Antibody Fv designs against a putative endonuclease

Target, a putative endonuclease (possibly one domain of it): MYYAYIVASRSHNFYVGVTSDLMKRVWQHKEGIFEGYSKRYKCNRLVWFGAVLDAIAREKQLKGWSRVKKIGLIERQNPVWLDLSEGWGEEMVLPQQR

Starting Fv, with heavy chain (HC) and light chain (LC) each numbered sequentially: VH: QVQLVQSGAEVKKPGSSVKVSCKASGGTFIYQEISWVRQAPGQGLEWMGWILLALDRENYAQKFQGRVIITADESSNTAYMELNSLKSEDTAVYYCAKKTYVNAKIGGETRRVLKSIWGQGTMVTVSS VL: DIVLTQTPLSLPVSLGDQASISCRSSQSLLSSGGNNYLHWYLQKPGQSPKLLIYKASKLGSGVPDRFSGSGSGTDFTLKISRVEAEDLGVYFCSQMFKDYKGTFGAGTKLELK

This is the structural model for those sequences.
């Protein structure tokens, strides 16, 4: 199962990503160990996500949307911009490699 | 405000199964990671597993792998723990628990602070 | 599995004493982001456990500041600056740092003597 997701800073900078392991990816954003824009602008609040069949296509679609359209997507289900992952990973560990 | 209310005590025979419920009030249940922990009389705490319904994910302690099934129902805001093939050593209080951030005033400032929320516990007695 | 070893297993105190409880982890609990994923709970008789300290040193909600936590990597300490009657009970350290699998220490019983 793949997830498309949006993490935001408190000042509403956005990062759009896709992952097969949303809990681990969110933990990486919160730890500040996922390099790039989201680390630089502290985008570590999970404000939206959804399961997807074609992660590459969905990521391209969302990254091509205007800021207004992304805000609309977030606010349809999360109008107050809650961190949907609050409490995740306070005891979470990375999965053991196999 | 948020509470976890568990089903009542149960008396079971060896070889049977038990299914304990944990109903969450106040909030959107599917985004919450619900853990299950047990405590045999006079013993310490033992983690059993957790579920996060929004991601269709669960994980189990190796000791319970194959005997425990943790599920959840979004429509009723209820998590379940089912333990199969009960033995006398499974006699314990079973807890569900979650964590959340709450606002707290520290030095006149409002800050987000972690809080654990535990169910009241469910005594399961396994005896012949 | 990560083993948490608590010492002492029983800690008799008088009210007003300072108390110190140790938790040693068989593996480092320090993340690359700089967080220590070691937590402390108190269970009073007949009650559910209550989170006292998370990520080694951060106080949980409603926890008085006479409680403190310290340590990093494998060695962690919980201290009570002045024990009160409401502090009596069993203290557990806890982690879920690796493999999404949690463990608890065996517990330290804080009791009057």
């Amino acid at each position: 199962m793949y997830y498309a997701y949006i993490v935001a800073s408190r000042s509403h900078n956005f990062y759009v990503g896709v992952t097969s392991d949303l809990m681990k990816r969110v933990w990486q954003h919160k730890e500040g160990i996922f390099e790039g824009y989201s680390k630089r602008y502290k985008c570590n609040r999970l404000v939206w996500f959804g399961a997807v069949l074609d992660a590459i296509a969905r990521e391209k679609q969302l990254k091509g949307w205007s800021r207004v359209k992304k805000i609309g997507l977030i606010e349809r289900q999360n109008p107050v911009w809650l961190d949907l992952s609050e409490g995740w990973g306070e005891e979470m560990v990375l999965p053991q490699q196999r | 405000q948020v509470q976890l209310v568990q089903s009542g005590a149960e008396v079971k025979k060896p070889g049977s199964s038990v299914k304990v419920s944990c109903k969450a009030s106040g909030g959107t249940f599917i985004y919450q990671e619900i853990s299950w922990v047990r405590q045999a009389p006079g013993q310490g705490l033992e983690w059993m597993g957790w579920i996060l319904l929004a991601l269709d994910r669960e994980n189990y302690a190796q000791k319970f792998q194959g005997r425990v099934i943790i599920t959840a129902d979004e429509s009723s805001n209820t998590a379940y723990m089912e333990l199969n093939s009960l033995k006398s050593e499974d006699t314990a209080v079973y807890y569900c628990a979650k964590k959340t951030y709450v606002n707290a005033k520290i030095g006149g400032e409002t800050r987000r602070v972690l809080k654990s929320i535990w169910g009241q516990g469910t005594m399961v007695t396994v005896s012949s | 599995d990560i083993v948490l070893t608590q010492t002492p297993l029983s800690l008799p105190v008088s009210l007003g004493d300072q108390a110190s409880i140790s938790c040693r982890s068989s593996q480092s609990l320090l993340s690359s982001g700089g967080n220590n994923y070691l937590h402390w709970y108190l269970q009073k008789p007949g009650q559910s456990p209550k989170l006292l300290i998370y990520k080694a040193s951060k106080l949980g909600s409603g926890v008085p500041d006479r409680f403190s936590g310290s340590g990093s990597g494998t060695d962690f300490t919980l201290k009570i600056s002045r024990v009160e009657a409401e502090d009596l009970g069993v203290y557990f350290c806890s982690q879920m740092f690796k493999d999404y699998k949690g463990t608890f220490g065996a517990g330290t019983k804080l009791e009057l003597k």

All structures and binding effects described here were computed, and none were measured.

Mutant 1. LC S31->R, N35->M and D99->G were made together on the starting design, the initial template. In CDR-L1, S31 and N35 both hydrogen bonded to target E31, while D99 in CDR-L3 only grazed target V93 and P95. The variant was predicted to be far less able to bind, and the template stayed. It could not be placed reliably on the target. Replacing two small polar partners of a glutamate with long side chains may have disrupted that site, though no single edit could be blamed.

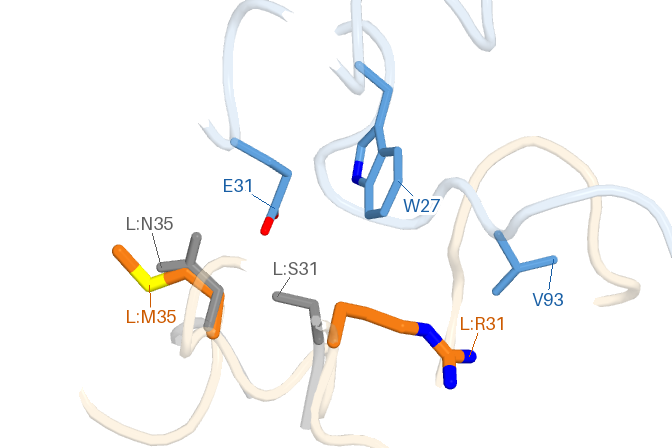
LC S31->R and N35->M overlaid near target W27, E31 and V93, with old side chains gray, new ones orange and target residues blue. Here and below, any dashes link polar atoms that lie close in one sampled model; the text counts only contacts that most of the models share.

Mutant 2. HC E33->L changed a CDR-H1 glutamate that lay at the edge of contact with target M23, W88, G89 and M92. The computed read was a gain in affinity, and this became the template. The leucine made similarly faint contacts, while LC Y100 traded packing on target L94 for M23 and LC K55 packed on target E90. The benefit probably came from removing an unpaired negative charge from mostly nonpolar surroundings.

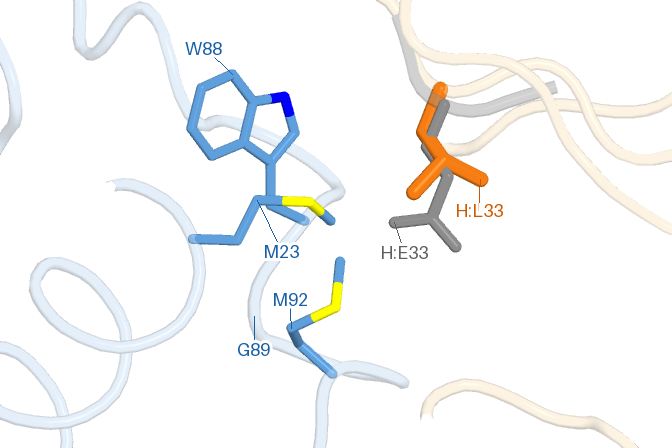
HC E33->L with target M23, W88, G89 and M92.

Mutant 3. HC L55->F altered a CDR-H2 leucine that packed among target Y3, L22, M23, F49 and W88, with its backbone hydrogen bonded to Y3. Against the template, it was predicted to be a much poorer binder and was dropped. No dependable pose emerged. The hydrophobic pocket that held leucine probably could not fit a larger, rigid ring.

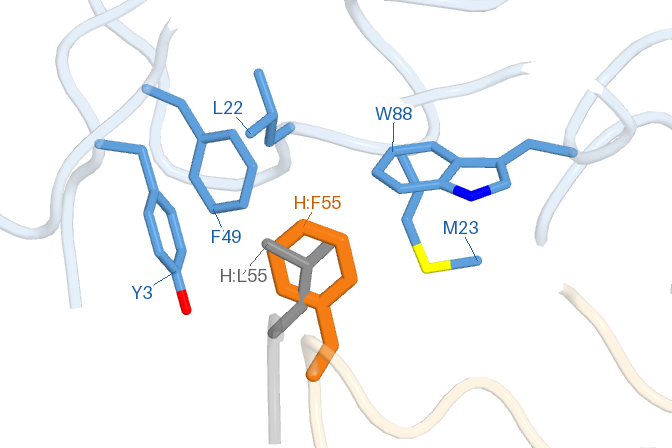
HC L55->F with target Y3, L22, M23, F49 and W88.

Mutant 4. HC L55->F was paired with LC Y37->S. The leucine filled the pocket just described, and the CDR-L1 tyrosine hydrogen bonded to target W27 and E31 and packed on E31 and E90. The pair amounted to a large downgrade in predicted binding and was discarded. Again the binding mode was uncertain. Since the phenylalanine alone had done as much, the serine's own effect could not be read.

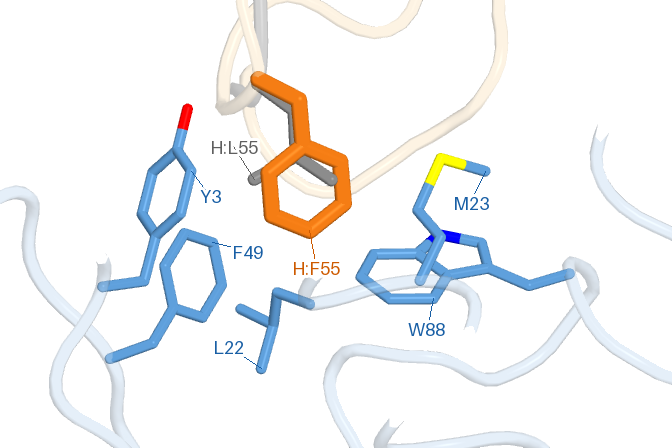
HC L55->F, from the paired edits, with target Y3, L22, M23, F49 and W88.

Mutant 5. LC K98->Q removed the charge from a CDR-L3 residue that only brushed target V93 and L94. The variant was expected to bind about as well as the template, which was retained. The glutamine had no lasting contact, LC Y37 gained packing on target E91, and LC Y100 lost it on target M23. With no salt bridge to give up, the lysine apparently mattered little.

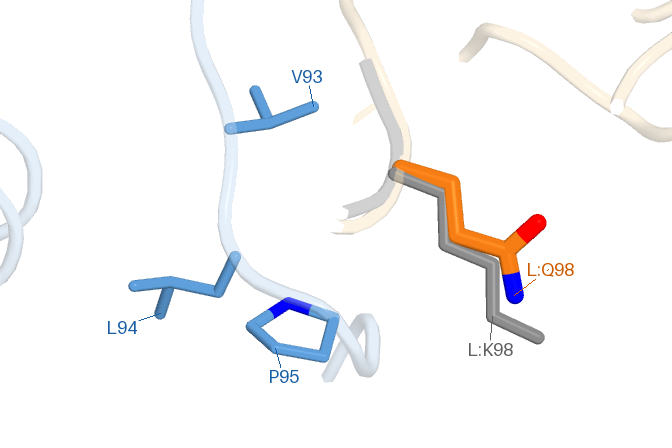
LC K98->Q with target V93, L94 and P95.

Mutant 6. LC G33->N added a side chain to a CDR-L1 glycine whose backbone hydrogen bonded to target E31. The modelled result was a loss in affinity, so the template stood. The asparagine packed on E31 without that bond. LC S31 also lost its hydrogen bond to E31, LC Y37 its packing there, and LC Y100 its packing on target M23. The amide seemed to crowd the polar groups around the glutamate.

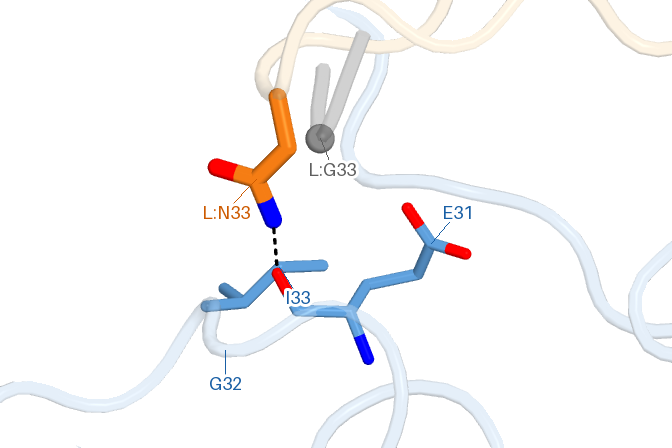
LC G33->N with target E31, G32 and I33.

Mutant 7. LC L30->V and Y100->W were combined. L30 in CDR-L1 had no regular contact, whereas Y100 in CDR-L3 packed on target M23, M92, V93 and P95. The mutant was predicted to be a better binder and became the template, with both edits. The valine stayed off the target, and the tryptophan lay against target M23, K24, W27, E91 and M92. As the pose shifted, HC L33 packed on target W88 and formed a backbone hydrogen bond with G87. HC K99 gave up its salt bridge to target E91 and packed on E90, and HC A54 eased off target F49. The broader ring covering the target's helix was a plausible cause, but neither edit was tried alone.

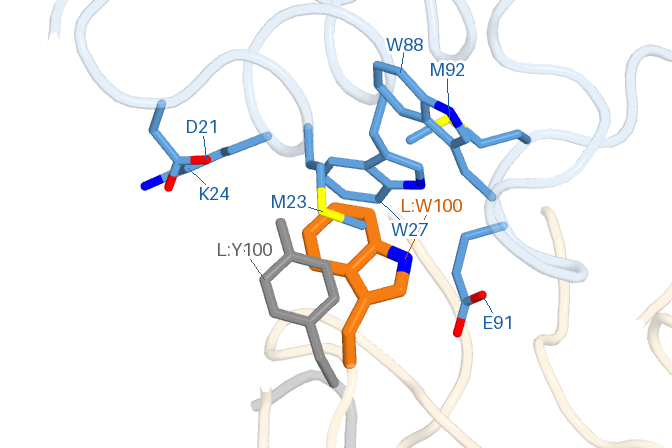
LC Y100->W with target M23, K24, W27, W88, E91 and M92.

Mutant 8. HC A54->V, L55->I and R111->Q came together. In CDR-H2, A54 grazed target F49 and L55 occupied the hydrophobic pocket, while R111 in CDR-H3 hydrogen bonded to target Q96. The set was computed to be roughly neutral for binding and was not kept. The valine packed on F49, and the glutamine packed on Q96 without the hydrogen bond. The isoleucine kept target Y3, M23 and F49 but lost L22 and W88, and LC W100 lost target E91. Gains and losses may have cancelled, and the pocket appeared to tolerate an aliphatic residue of leucine's size.

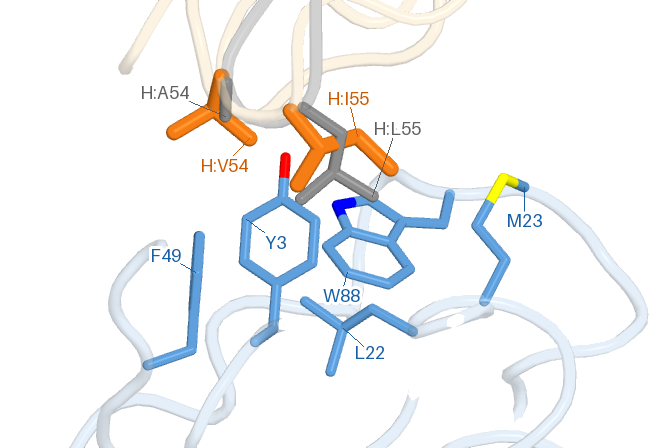
HC L55->I and A54->V with target Y3, L22, M23, F49 and W88.

Mutant 9. LC G33->S, K98->Q and G102->L were introduced at once. G33 hydrogen bonded to target E31 through its backbone, and the two CDR-L3 residues had no steady contacts. The variant was predicted to be better able to bind, and all three edits passed into the template. The serine hydrogen bonded to E31, the glutamine brushed target W27, and the leucine stayed clear. The pose moved: HC L114 gained packing on target E86, while HC L33 lost its bond to target G87, HC K99 its packing on E90 and HC Y101 its packing on V93. A small hydroxyl may have fitted where asparagine had not, although the serine's contribution was never isolated.

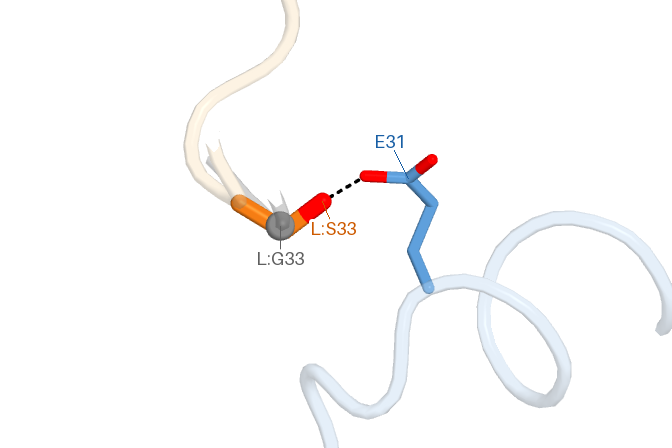
LC G33->S with target E31.

Mutant 10. HC T110->Q lengthened a CDR-H3 residue that had no consistent contact with the target. The prediction was for no real difference in affinity, and the template was unchanged. The glutamine found no partner either, as might be expected when polar residues are exchanged outside the interface.

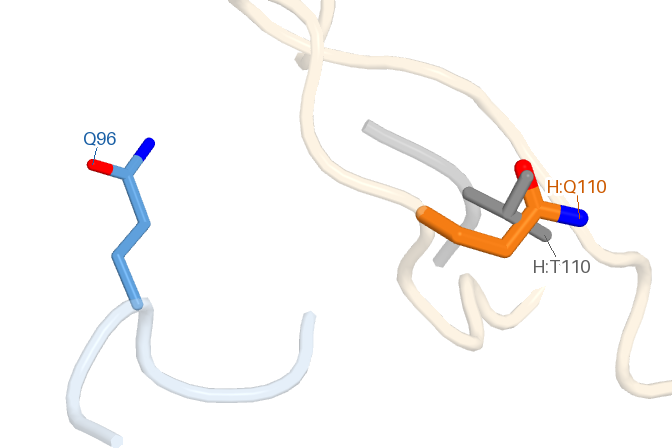
HC T110->Q with target Q96.

Mutant 11. LC Y54->H replaced a framework tyrosine in marginal contact with target E91. Predicted binding was essentially level with the template, and the edit was left out. The histidine hydrogen bonded to the backbone of target M92. A bond at the rim may have done little more than replace one to water.

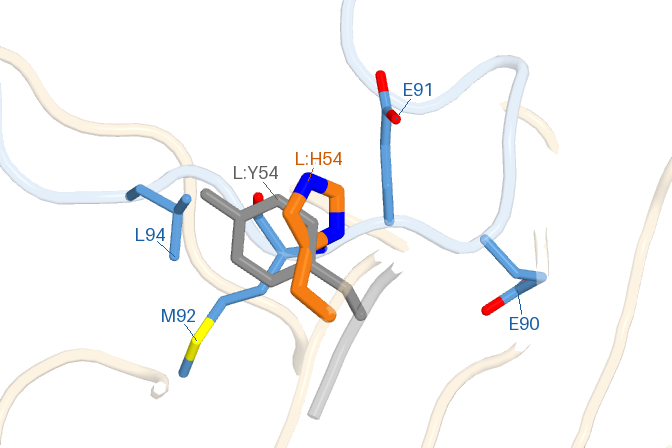
LC Y54->H with target E90, E91, M92 and L94.

Mutant 12. LC S31->R was tried alone, at a serine that packed on target W27 and hydrogen bonded to E31. It was a downgrade in modelled binding and was not adopted. The arginine packed on both residues but lost the hydrogen bond and formed no salt bridge. In line with mutant 1, the site seemed to need a short donor in the right place more than an opposite charge.

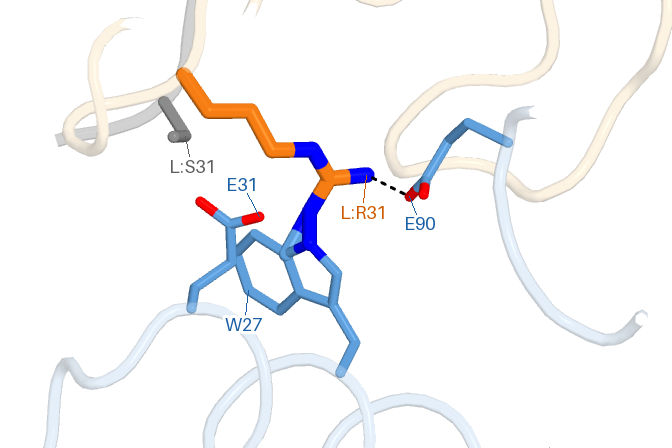
LC S31->R with target W27, E31 and E90.

Mutant 13. HC Y31->F, HC N103->I and LC Y37->R were made together. Y31 in CDR-H1 packed on target F49 and L84, with a backbone hydrogen bond to W88, and N103 in CDR-H3 made no steady contact. LC Y37 packed on and hydrogen bonded to target W27 and E31. The variant was expected to be less able to bind, and the template held. The phenylalanine preserved the contacts of HC Y31, and the isoleucine grazed target Q96. In a shifted pose, the arginine formed a salt bridge with E31 and bonded to the target E90 backbone, but left W27. LC S33 drew closer to E31 while LC N35 lost its bond to it. Losing the ring against W27 was a likely cost, though the edits were not separated.

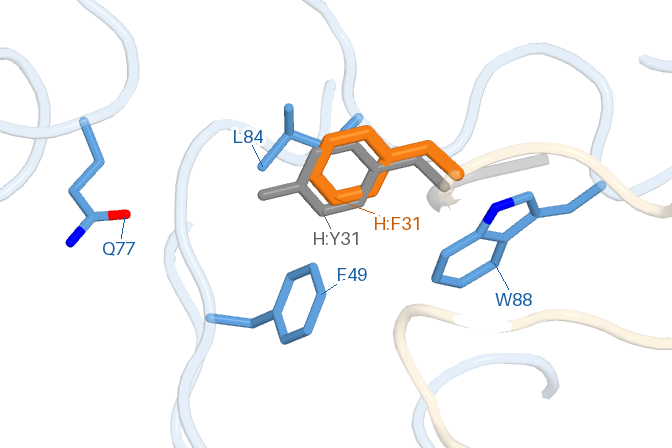
HC Y31->F with target F49, Q77, L84 and W88.

Mutant 14. HC L52->W, K99->S and K115->H were combined. L52 in CDR-H2 packed on target M23 and W88. In CDR-H3, K99 hydrogen bonded to the target G89 backbone and K115 had no regular contact. The computed outcome was a large loss in affinity, and the mutant was set aside. It bound in a different pose, with the tryptophan on target L94 and P95 and neither the serine nor the histidine engaged. Excess bulk at HC 52, the lost lysine bond or both may have undone the earlier arrangement.

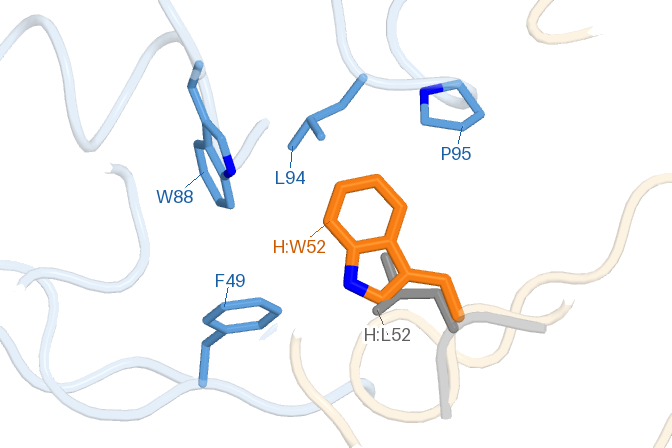
HC L52->W with target F49, W88, L94 and P95, with the two designs overlaid.

Mutant 15. LC Y37->V shortened the tyrosine that packed on and hydrogen bonded to target W27 and E31. Against the template, it was predicted to be a poorer binder and was not carried forward. The pose shifted, and the valine packed only on target E91. This single edit suggested that the site needed tyrosine's reach, ring and hydroxyl, a combination that serine and arginine also lacked.

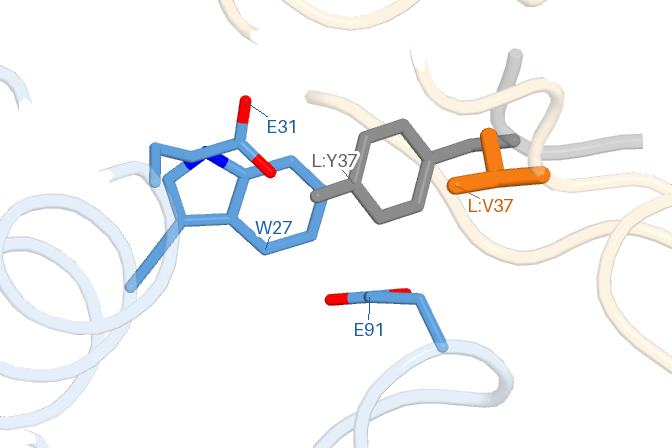
LC Y37->V with target W27, E31 and E91.

Mutant 16. HC L52->F was paired with HC L114->Q. L52 packed on target M23 and W88, and L114 in CDR-H3 on target E86. The pair was a downgrade in predicted binding, and the template remained. The glutamine kept its packing and added a hydrogen bond to the E86 backbone, but the phenylalanine lost M23. With the pose displaced, HC L55 came off target W88 and HC Y101 stopped packing on E86. As in mutant 14, a ring at HC 52 may have been too bulky, but it was never tested alone.

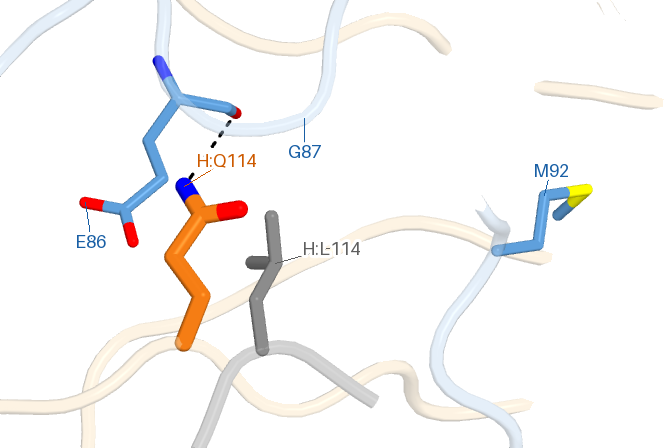
HC L114->Q with target E86, G87 and M92.

The best design was mutant 9, carrying HC E33->L and LC L30->V, G33->S, K98->Q, Y100->W and G102->L. It was predicted to bind far better than the starting Fv, with a confidently modelled interface.

Final sequence: VH: QVQLVQSGAEVKKPGSSVKVSCKASGGTFIYQLISWVRQAPGQGLEWMGWILLALDRENYAQKFQGRVIITADESSNTAYMELNSLKSEDTAVYYCAKKTYVNAKIGGETRRVLKSIWGQGTMVTVSS VL: DIVLTQTPLSLPVSLGDQASISCRSSQSLVSSSGNNYLHWYLQKPGQSPKLLIYKASKLGSGVPDRFSGSGSGTDFTLKISRVEAEDLGVYFCSQMFQDWKLTFGAGTKLELK

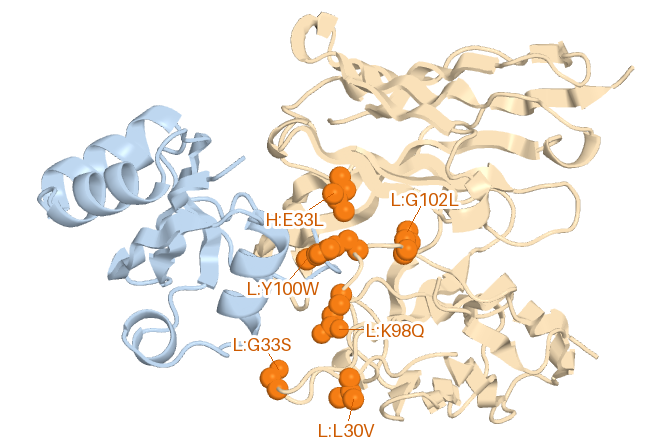
The final complex, with the target pale blue, the binder pale orange and side chains that differ from the start as orange spheres.

The predictions favored close-fitting nonpolar residues on the patch formed by target Y3, L22, M23, F49 and W88. This meant leucine at HC 33, 52 and 55, with HC W50 on target M23 and the ring of HC Y31 on target F49 and L84. The best design also had tryptophan at LC 100, spanning target M23, W27 and W88.

At target E31, they favored compact hydrogen-bond donors, LC S31, S33 and N35, together with LC Y37, which also engaged target W27. Further polar contacts ran from HC R57 to target D21, HC Y101 to target E86, HC K99 to the target G89 backbone and LC Y41 to target E90.

They argued against glutamate at HC 33, phenylalanine at HC 55, arginine at LC 31, asparagine at LC 33 and replacing LC Y37. Aromatics at HC 52 were also disfavored, though only in combination with other edits. Single polar swaps at the periphery made little predicted difference.